Nanobody replacements against a PadR domain protein

The target is Transcription regulator PadR N-terminal domain-containing protein.

Target sequence: MKGTHLGEFEELVLLTIASLVNNAYSVAICDELSKHAERTVKLGVVHAVLNRLEEKGLAKSELGEATATRGGKRKRFYVPTGAGKASLVRAKEIRDQLWQKIPNLTLKQI

Starting nanobody, numbered sequentially along its chain: DVQLQASGGGSVQAGGSLRLSCVASQNLSIFYFLGWYRQVPGSQRERVALIVGYNPQYAGSVEGRFTISRDNAKNSIYLQMNNLKPEDSAVYYCRADNDYDYWGQGTQVTVSS

All structures and effects on binding described here come from computed models of the complex, and none is measured.

1. F33R + L50F scores below the starting design. The replacements put a positive charge in place of an aromatic ring in CDR1 and enlarge a hydrophobic side chain in CDR2. Neither design docks reliably, so contacts cannot explain the difference.

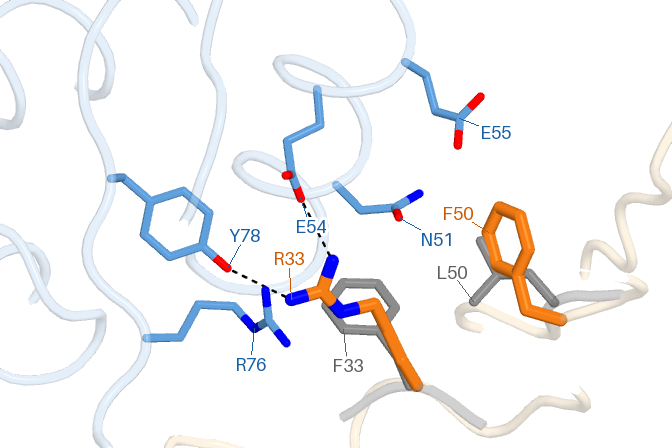
F33R + L50F near target E54, E55 and R76, overlaid on the candidate's pose, with old side chains gray, new ones orange and target residues blue. The close-ups each come from a single predicted structure, whose polar contacts are dashed; the discussion ignores those that don't recur across predictions.

2. Y32Q + V52H comes out behind the starting design in the prediction. CDR1 gives up a ring for an amide, and a small CDR2 hydrophobe becomes a polar ring. The binding position remains uncertain, and the starting sequence is kept.

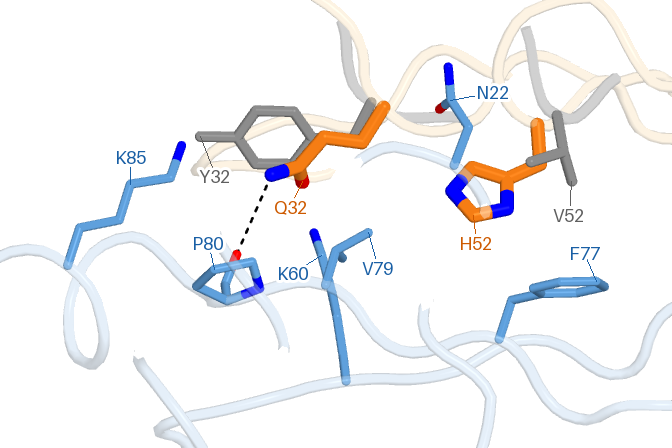
Y32Q + V52H near target N22, F77, V79 and K85, overlaid on the candidate's pose.

3. G53Y + N98D is computed to be strongly favorable and becomes the best design so far. The nanobody now adopts a well-defined position. In CDR2, where glycine offered no side chain, Y53 rests against target loop residues V21 and N22 and strand residue V79. In CDR3, the backbone of D98 hydrogen-bonds to target K60. The added aromatic surface may anchor the complex, although the two contributions cannot be separated.

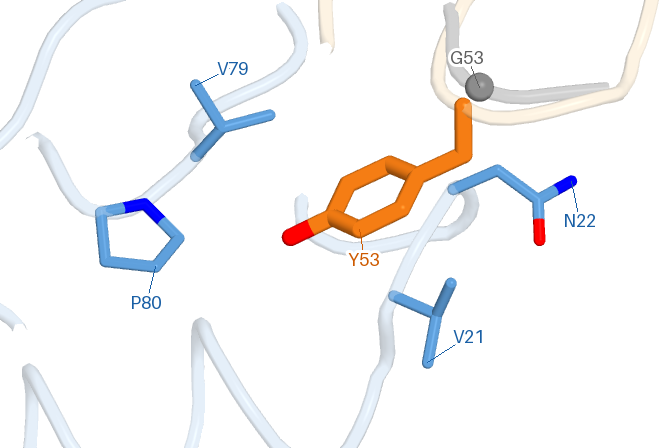
G53Y beside target V21, N22, V79 and P80.

4. F33L + N55V scores far below the best design so far. Binder F33 lies across target strand residues K60, S61, E62, F77 and V79, while N55 in CDR2 meets target N22. The candidate has no dependable placement. Leucine may cover the strands less well than a flat ring, and valine removes a polar partner for the target's amide.

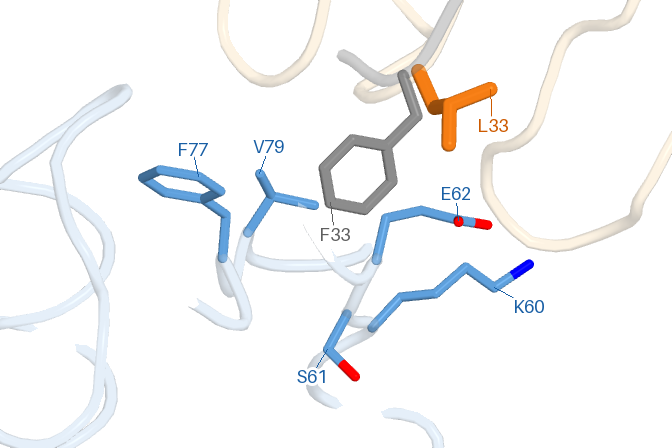
F33L on the earlier pose, with target K60, S61, E62, F77 and V79.

5. With F33L + V52L, the design comes out far behind in the prediction. The same ring is removed, and binder V52, which sits against target N22 and F77, is lengthened. Docking again becomes uncertain. The recurrence points toward F33L, though that replacement is never tested alone.

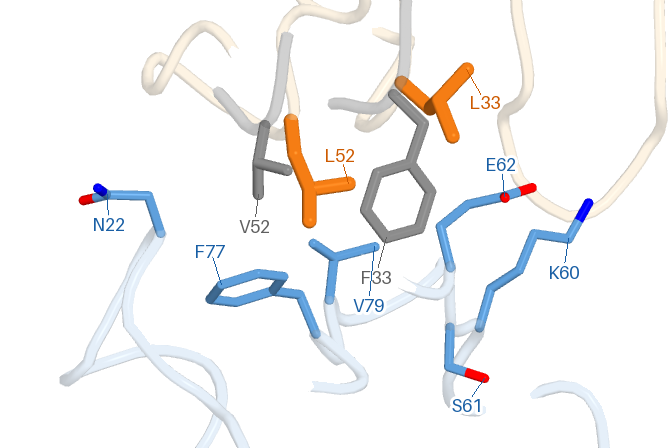
F33L + V52L on the earlier pose, with target N22, K60, F77 and V79.

6. Y32V + Y100F is computed to be highly unfavorable. Binder Y32 contacts target V79, P80 and helix residue K85, hydrogen-bonding to the lysine, whereas Y100 in CDR3 only grazes target K60. The defined pose is lost, plausibly because valine is short and its side chain cannot hydrogen-bond.

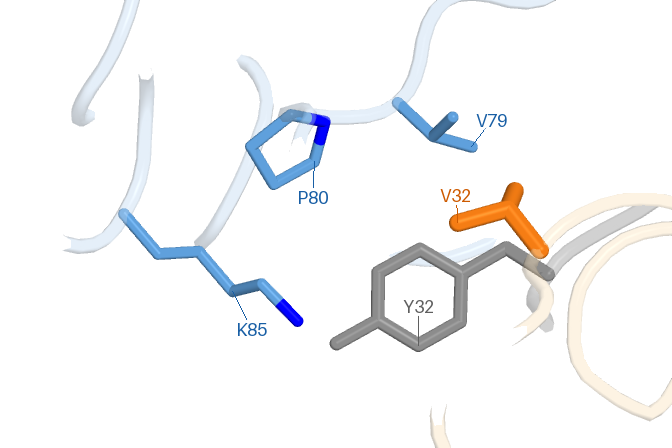
Y32V on the earlier pose, with target V79, P80 and K85.

7. V52N + N55G scores well below the best design so far. Both original residues touch target N22, and binder V52 also meets target F77. The candidate cannot be placed with confidence. Asparagine may suit that aromatic neighbor poorly, while glycine removes a side chain and may loosen CDR2.

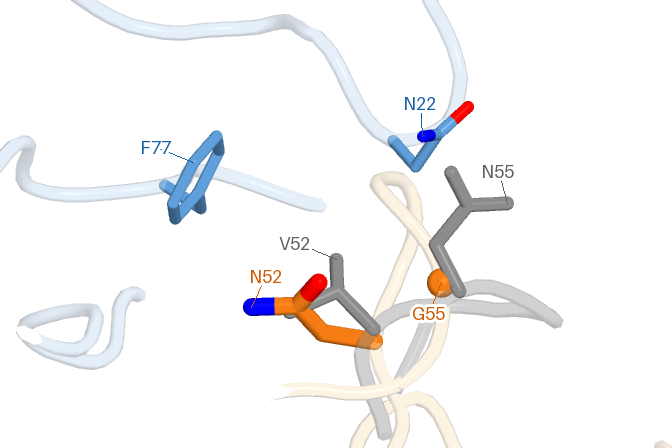
V52N + N55G on the earlier pose, with target N22 and F77.

8. Y53G + Q57F falls far behind in the prediction. CDR2 loses the ring that lies against target V21, N22 and V79. It also loses Q57, which contacts target E65 and F77 and hydrogen-bonds to the E65 backbone, something a phenyl ring cannot do. Either loss could explain why no clear binding mode remains.

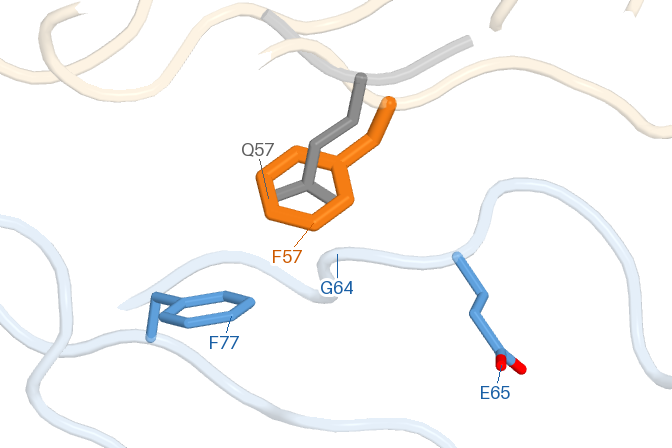
Q57F with target G64, E65 and F77.

9. Y32L + V52F is computed to be very unfavorable. Leucine cannot reproduce the hydrogen bond from binder Y32 to target K85, and phenylalanine may be too bulky for the valine's place beside target N22 and F77. Both readings are tentative, since the candidate's position is unresolved.

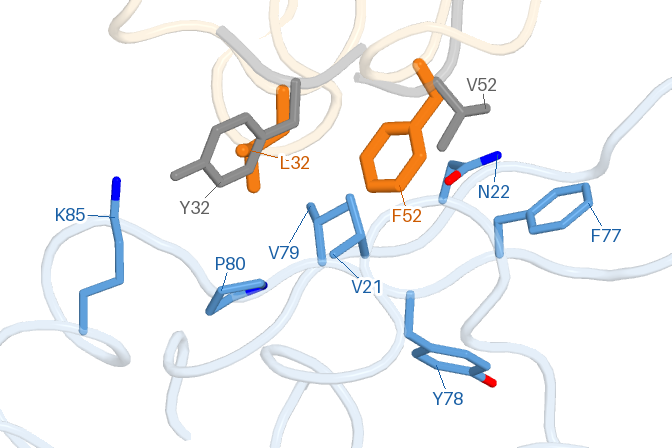
Y32L + V52F on the earlier pose, with target N22, F77, V79 and K85.

10. Y53F + R95K scores far below the best design so far. Binder Y53 loses its hydroxyl, and R95 in CDR3, which forms a salt bridge with target E62, changes shape while keeping its charge. Although both replacements are conservative, reliable docking disappears. The hydroxyl, arginine's longer reach and forked end, or both may matter.

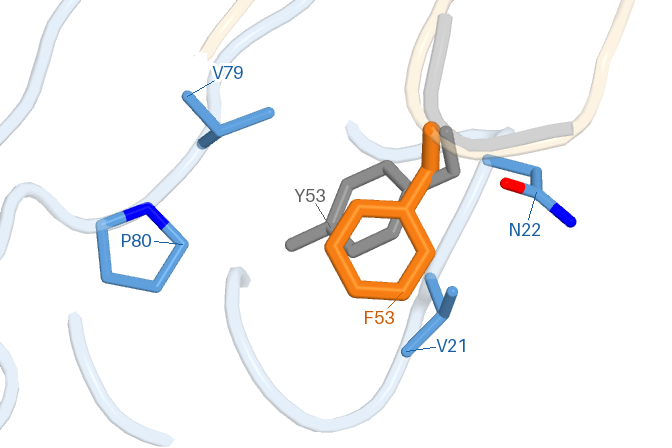
Y53F beside target V21, N22, V79 and P80.

11. Y32H + D97S comes out far ahead in the prediction and is carried forward. Binder H32 gives up tyrosine's contact with target P80 but keeps V79, K85 and the hydrogen bond. In CDR3, D97 forms a salt bridge with target K60 but lies close to the like-charged target E62. Neutral S97 hydrogen-bonds to K60 instead, which probably relieves repulsion. Binder D101 now forms a salt bridge with that lysine, and binder D99 gains a hydrogen bond to the target A83 backbone. Neither replacement can take sole credit.

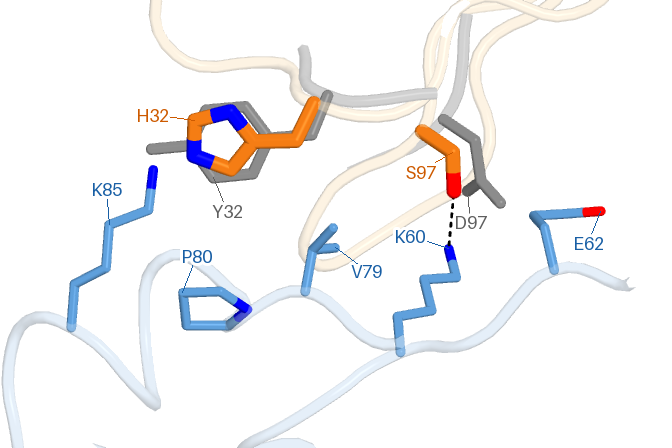
Y32H + D97S with target K60, E62, V79, P80 and K85.

12. H32Y + Y53G is computed to be strongly unfavorable. Both positions revert to their starting residues, and the complex loses its defined arrangement. Tyrosine at 32 is compatible with docking in candidate 3, so the likelier cause is removal of the Y53 ring from target V21, N22 and V79.

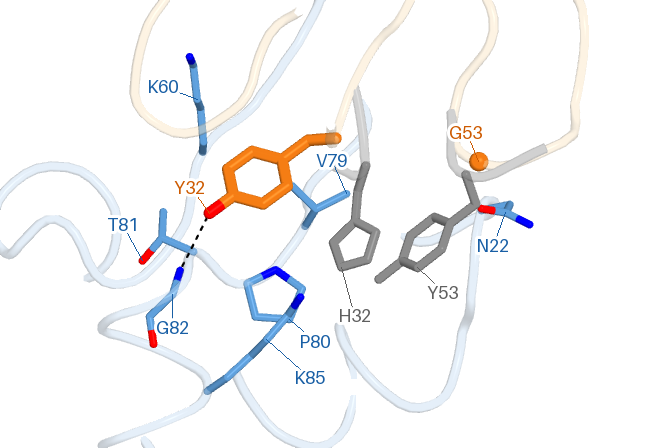
H32Y + Y53G with target N22, V79, P80 and K85.

13. N55D + Y100F scores above the best design so far and takes its place. Binder D55 rests against target N22 as the asparagine did, and F100, like the tyrosine, only brushes target K60. These unchanged contacts do not explain the gain. The tolerance of F100 here does suggest that Y32V is the main liability in candidate 6.

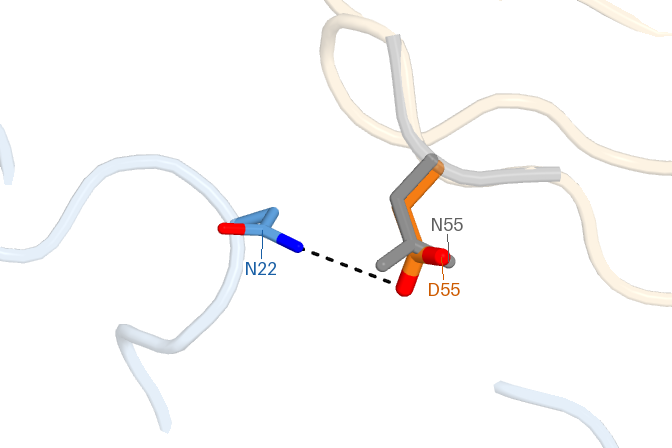
N55D beside target N22.

14. F33H + Q57N comes out well behind in the prediction. Histidine offers a smaller, more polar ring to the target strands around F77 and V79. Asparagine, one carbon shorter than binder Q57, may fail to reach the target E65 backbone. The model no longer settles on a binding position.

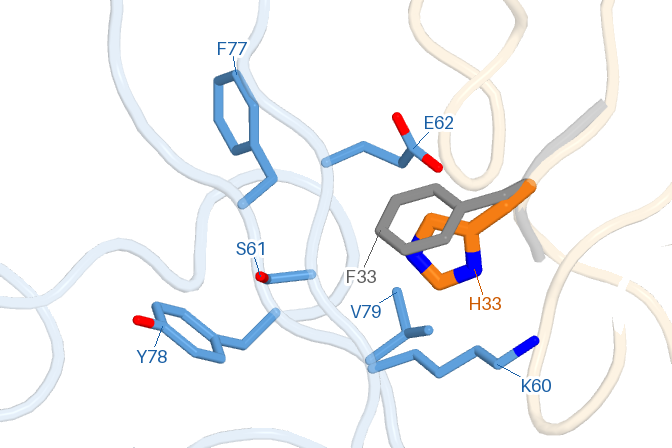
F33H on the earlier pose, with target K60, E62, F77 and V79.

15. F33Y + D98N scores far below the best design so far. Binder D98 at this stage hydrogen-bonds to the target G82 backbone as well as to K60, and a neutral amide may serve less well there. A hydroxyl on binder residue 33 may also crowd the target strands. With the candidate's placement uncertain, either explanation is possible.

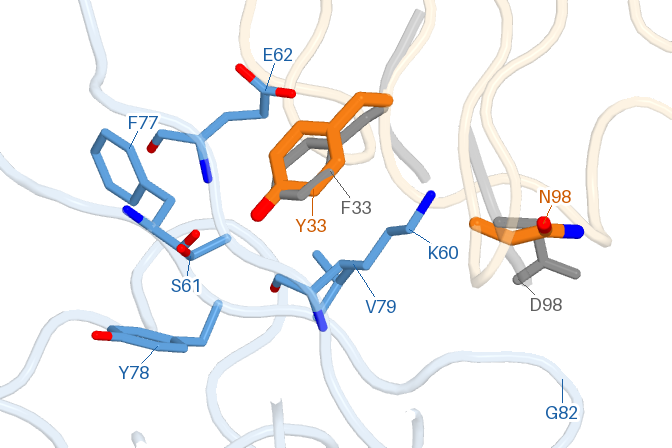
F33Y + D98N on the earlier pose, with target K60, F77, V79 and G82.

16. V52L + A59R is computed to be unfavorable. Binder L52 retains the valine's contacts with target N22 and F77, and R59 in CDR2, like the alanine, hardly reaches target E65. However, binder F33 loses contact with target K60 and F77, and the backbone of binder I30 loses its hydrogen bond to target K85. The added bulk may shift CDR1 on the surface.

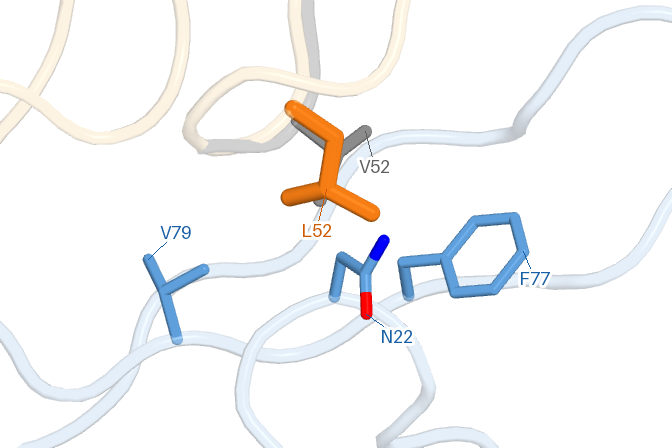
V52L beside target N22, F77 and V79.

17. With H32F + D99L, the design falls far behind in the prediction. Binder H32 hydrogen-bonds to target K85, and D99 in CDR3 to the backbone of target helix residues G82 and A83. Neither nonpolar side chain can form such bonds, which may be why the candidate lacks a convincing pose.

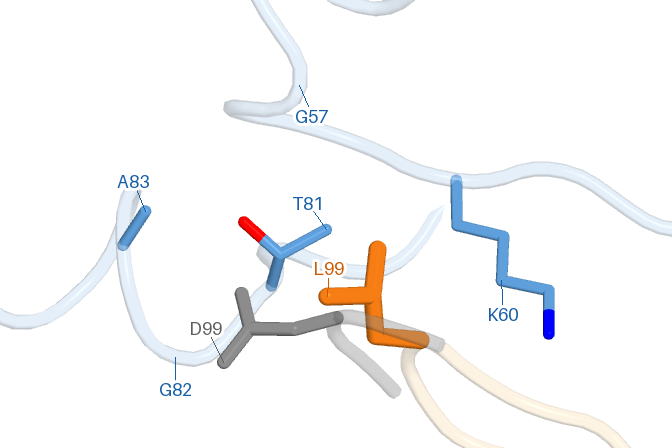
D99L with target K60, T81, G82 and A83.

18. I30R + D55N scores far below the best design so far. In CDR1, R30 makes no lasting contact, and the backbone hydrogen bond to target K85 is gone, perhaps through repulsion between positive charges. Binder N55 still touches target N22. Binder H32 and F33 lose packing against target K85 and K60, respectively, and binder D98 loses its bond to target G82. New contacts from binder L50 to target E62 and binder D99 to target T81 apparently do not compensate.

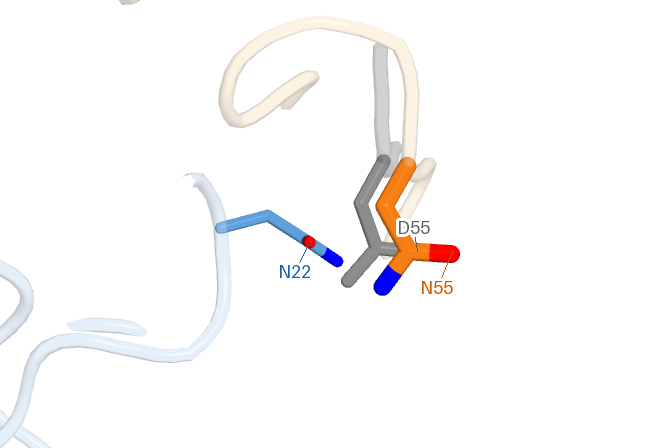
D55N beside target N22.

The best design overall is candidate 13, which carries Y32H + G53Y + N55D + D97S + N98D + Y100F. It scores far above the starting nanobody, and its interface is predicted with confidence.

Final sequence: DVQLQASGGGSVQAGGSLRLSCVASQNLSIFHFLGWYRQVPGSQRERVALIVYYDPQYAGSVEGRFTISRDNAKNSIYLQMNNLKPEDSAVYYCRASDDFDYWGQGTQVTVSS

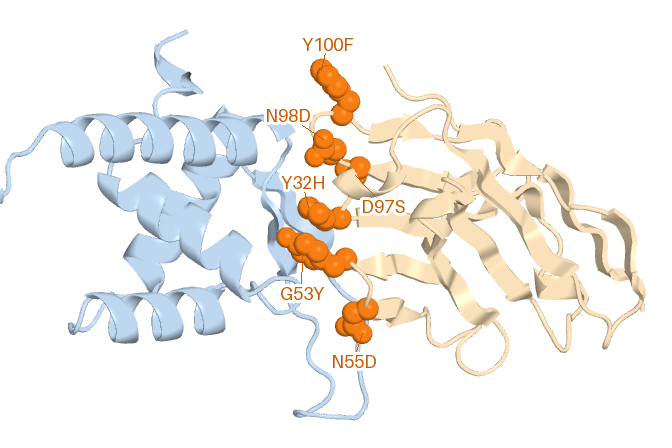
The final complex, with the target pale blue, the binder pale orange and side chains that differ from the start as orange spheres.

The predictions favor a binder that covers the target's strands and neighboring loop with closely fitting side chains: phenylalanine at 33 over target K60 to E62, F77 and V79, tyrosine at 53 against target V21, N22 and V79, and a compact valine at 52. Around these, they favor polar groups. Binder H32 and the I30 backbone bond to target K85, binder D55 sits by target N22, and binder Q57, D98 and D99 bond to the target backbone at E65, G82 and A83.

The target's neighboring K60 and E62 carry opposite charges, and the preferred design gives each its own partners. Binder D101 and neutral S97 meet K60, while binder R95 and framework R47 pair with E62, the latter also reaching target E65.

Because replacements come in pairs, individual liabilities are inferred. The predictions argue against replacing binder F33 or Y53, enlarging position 52, making 32, 57 or 99 nonpolar, and placing like charges together, as with an acid at 97 near target E62 or possibly arginine at 30 near target K85.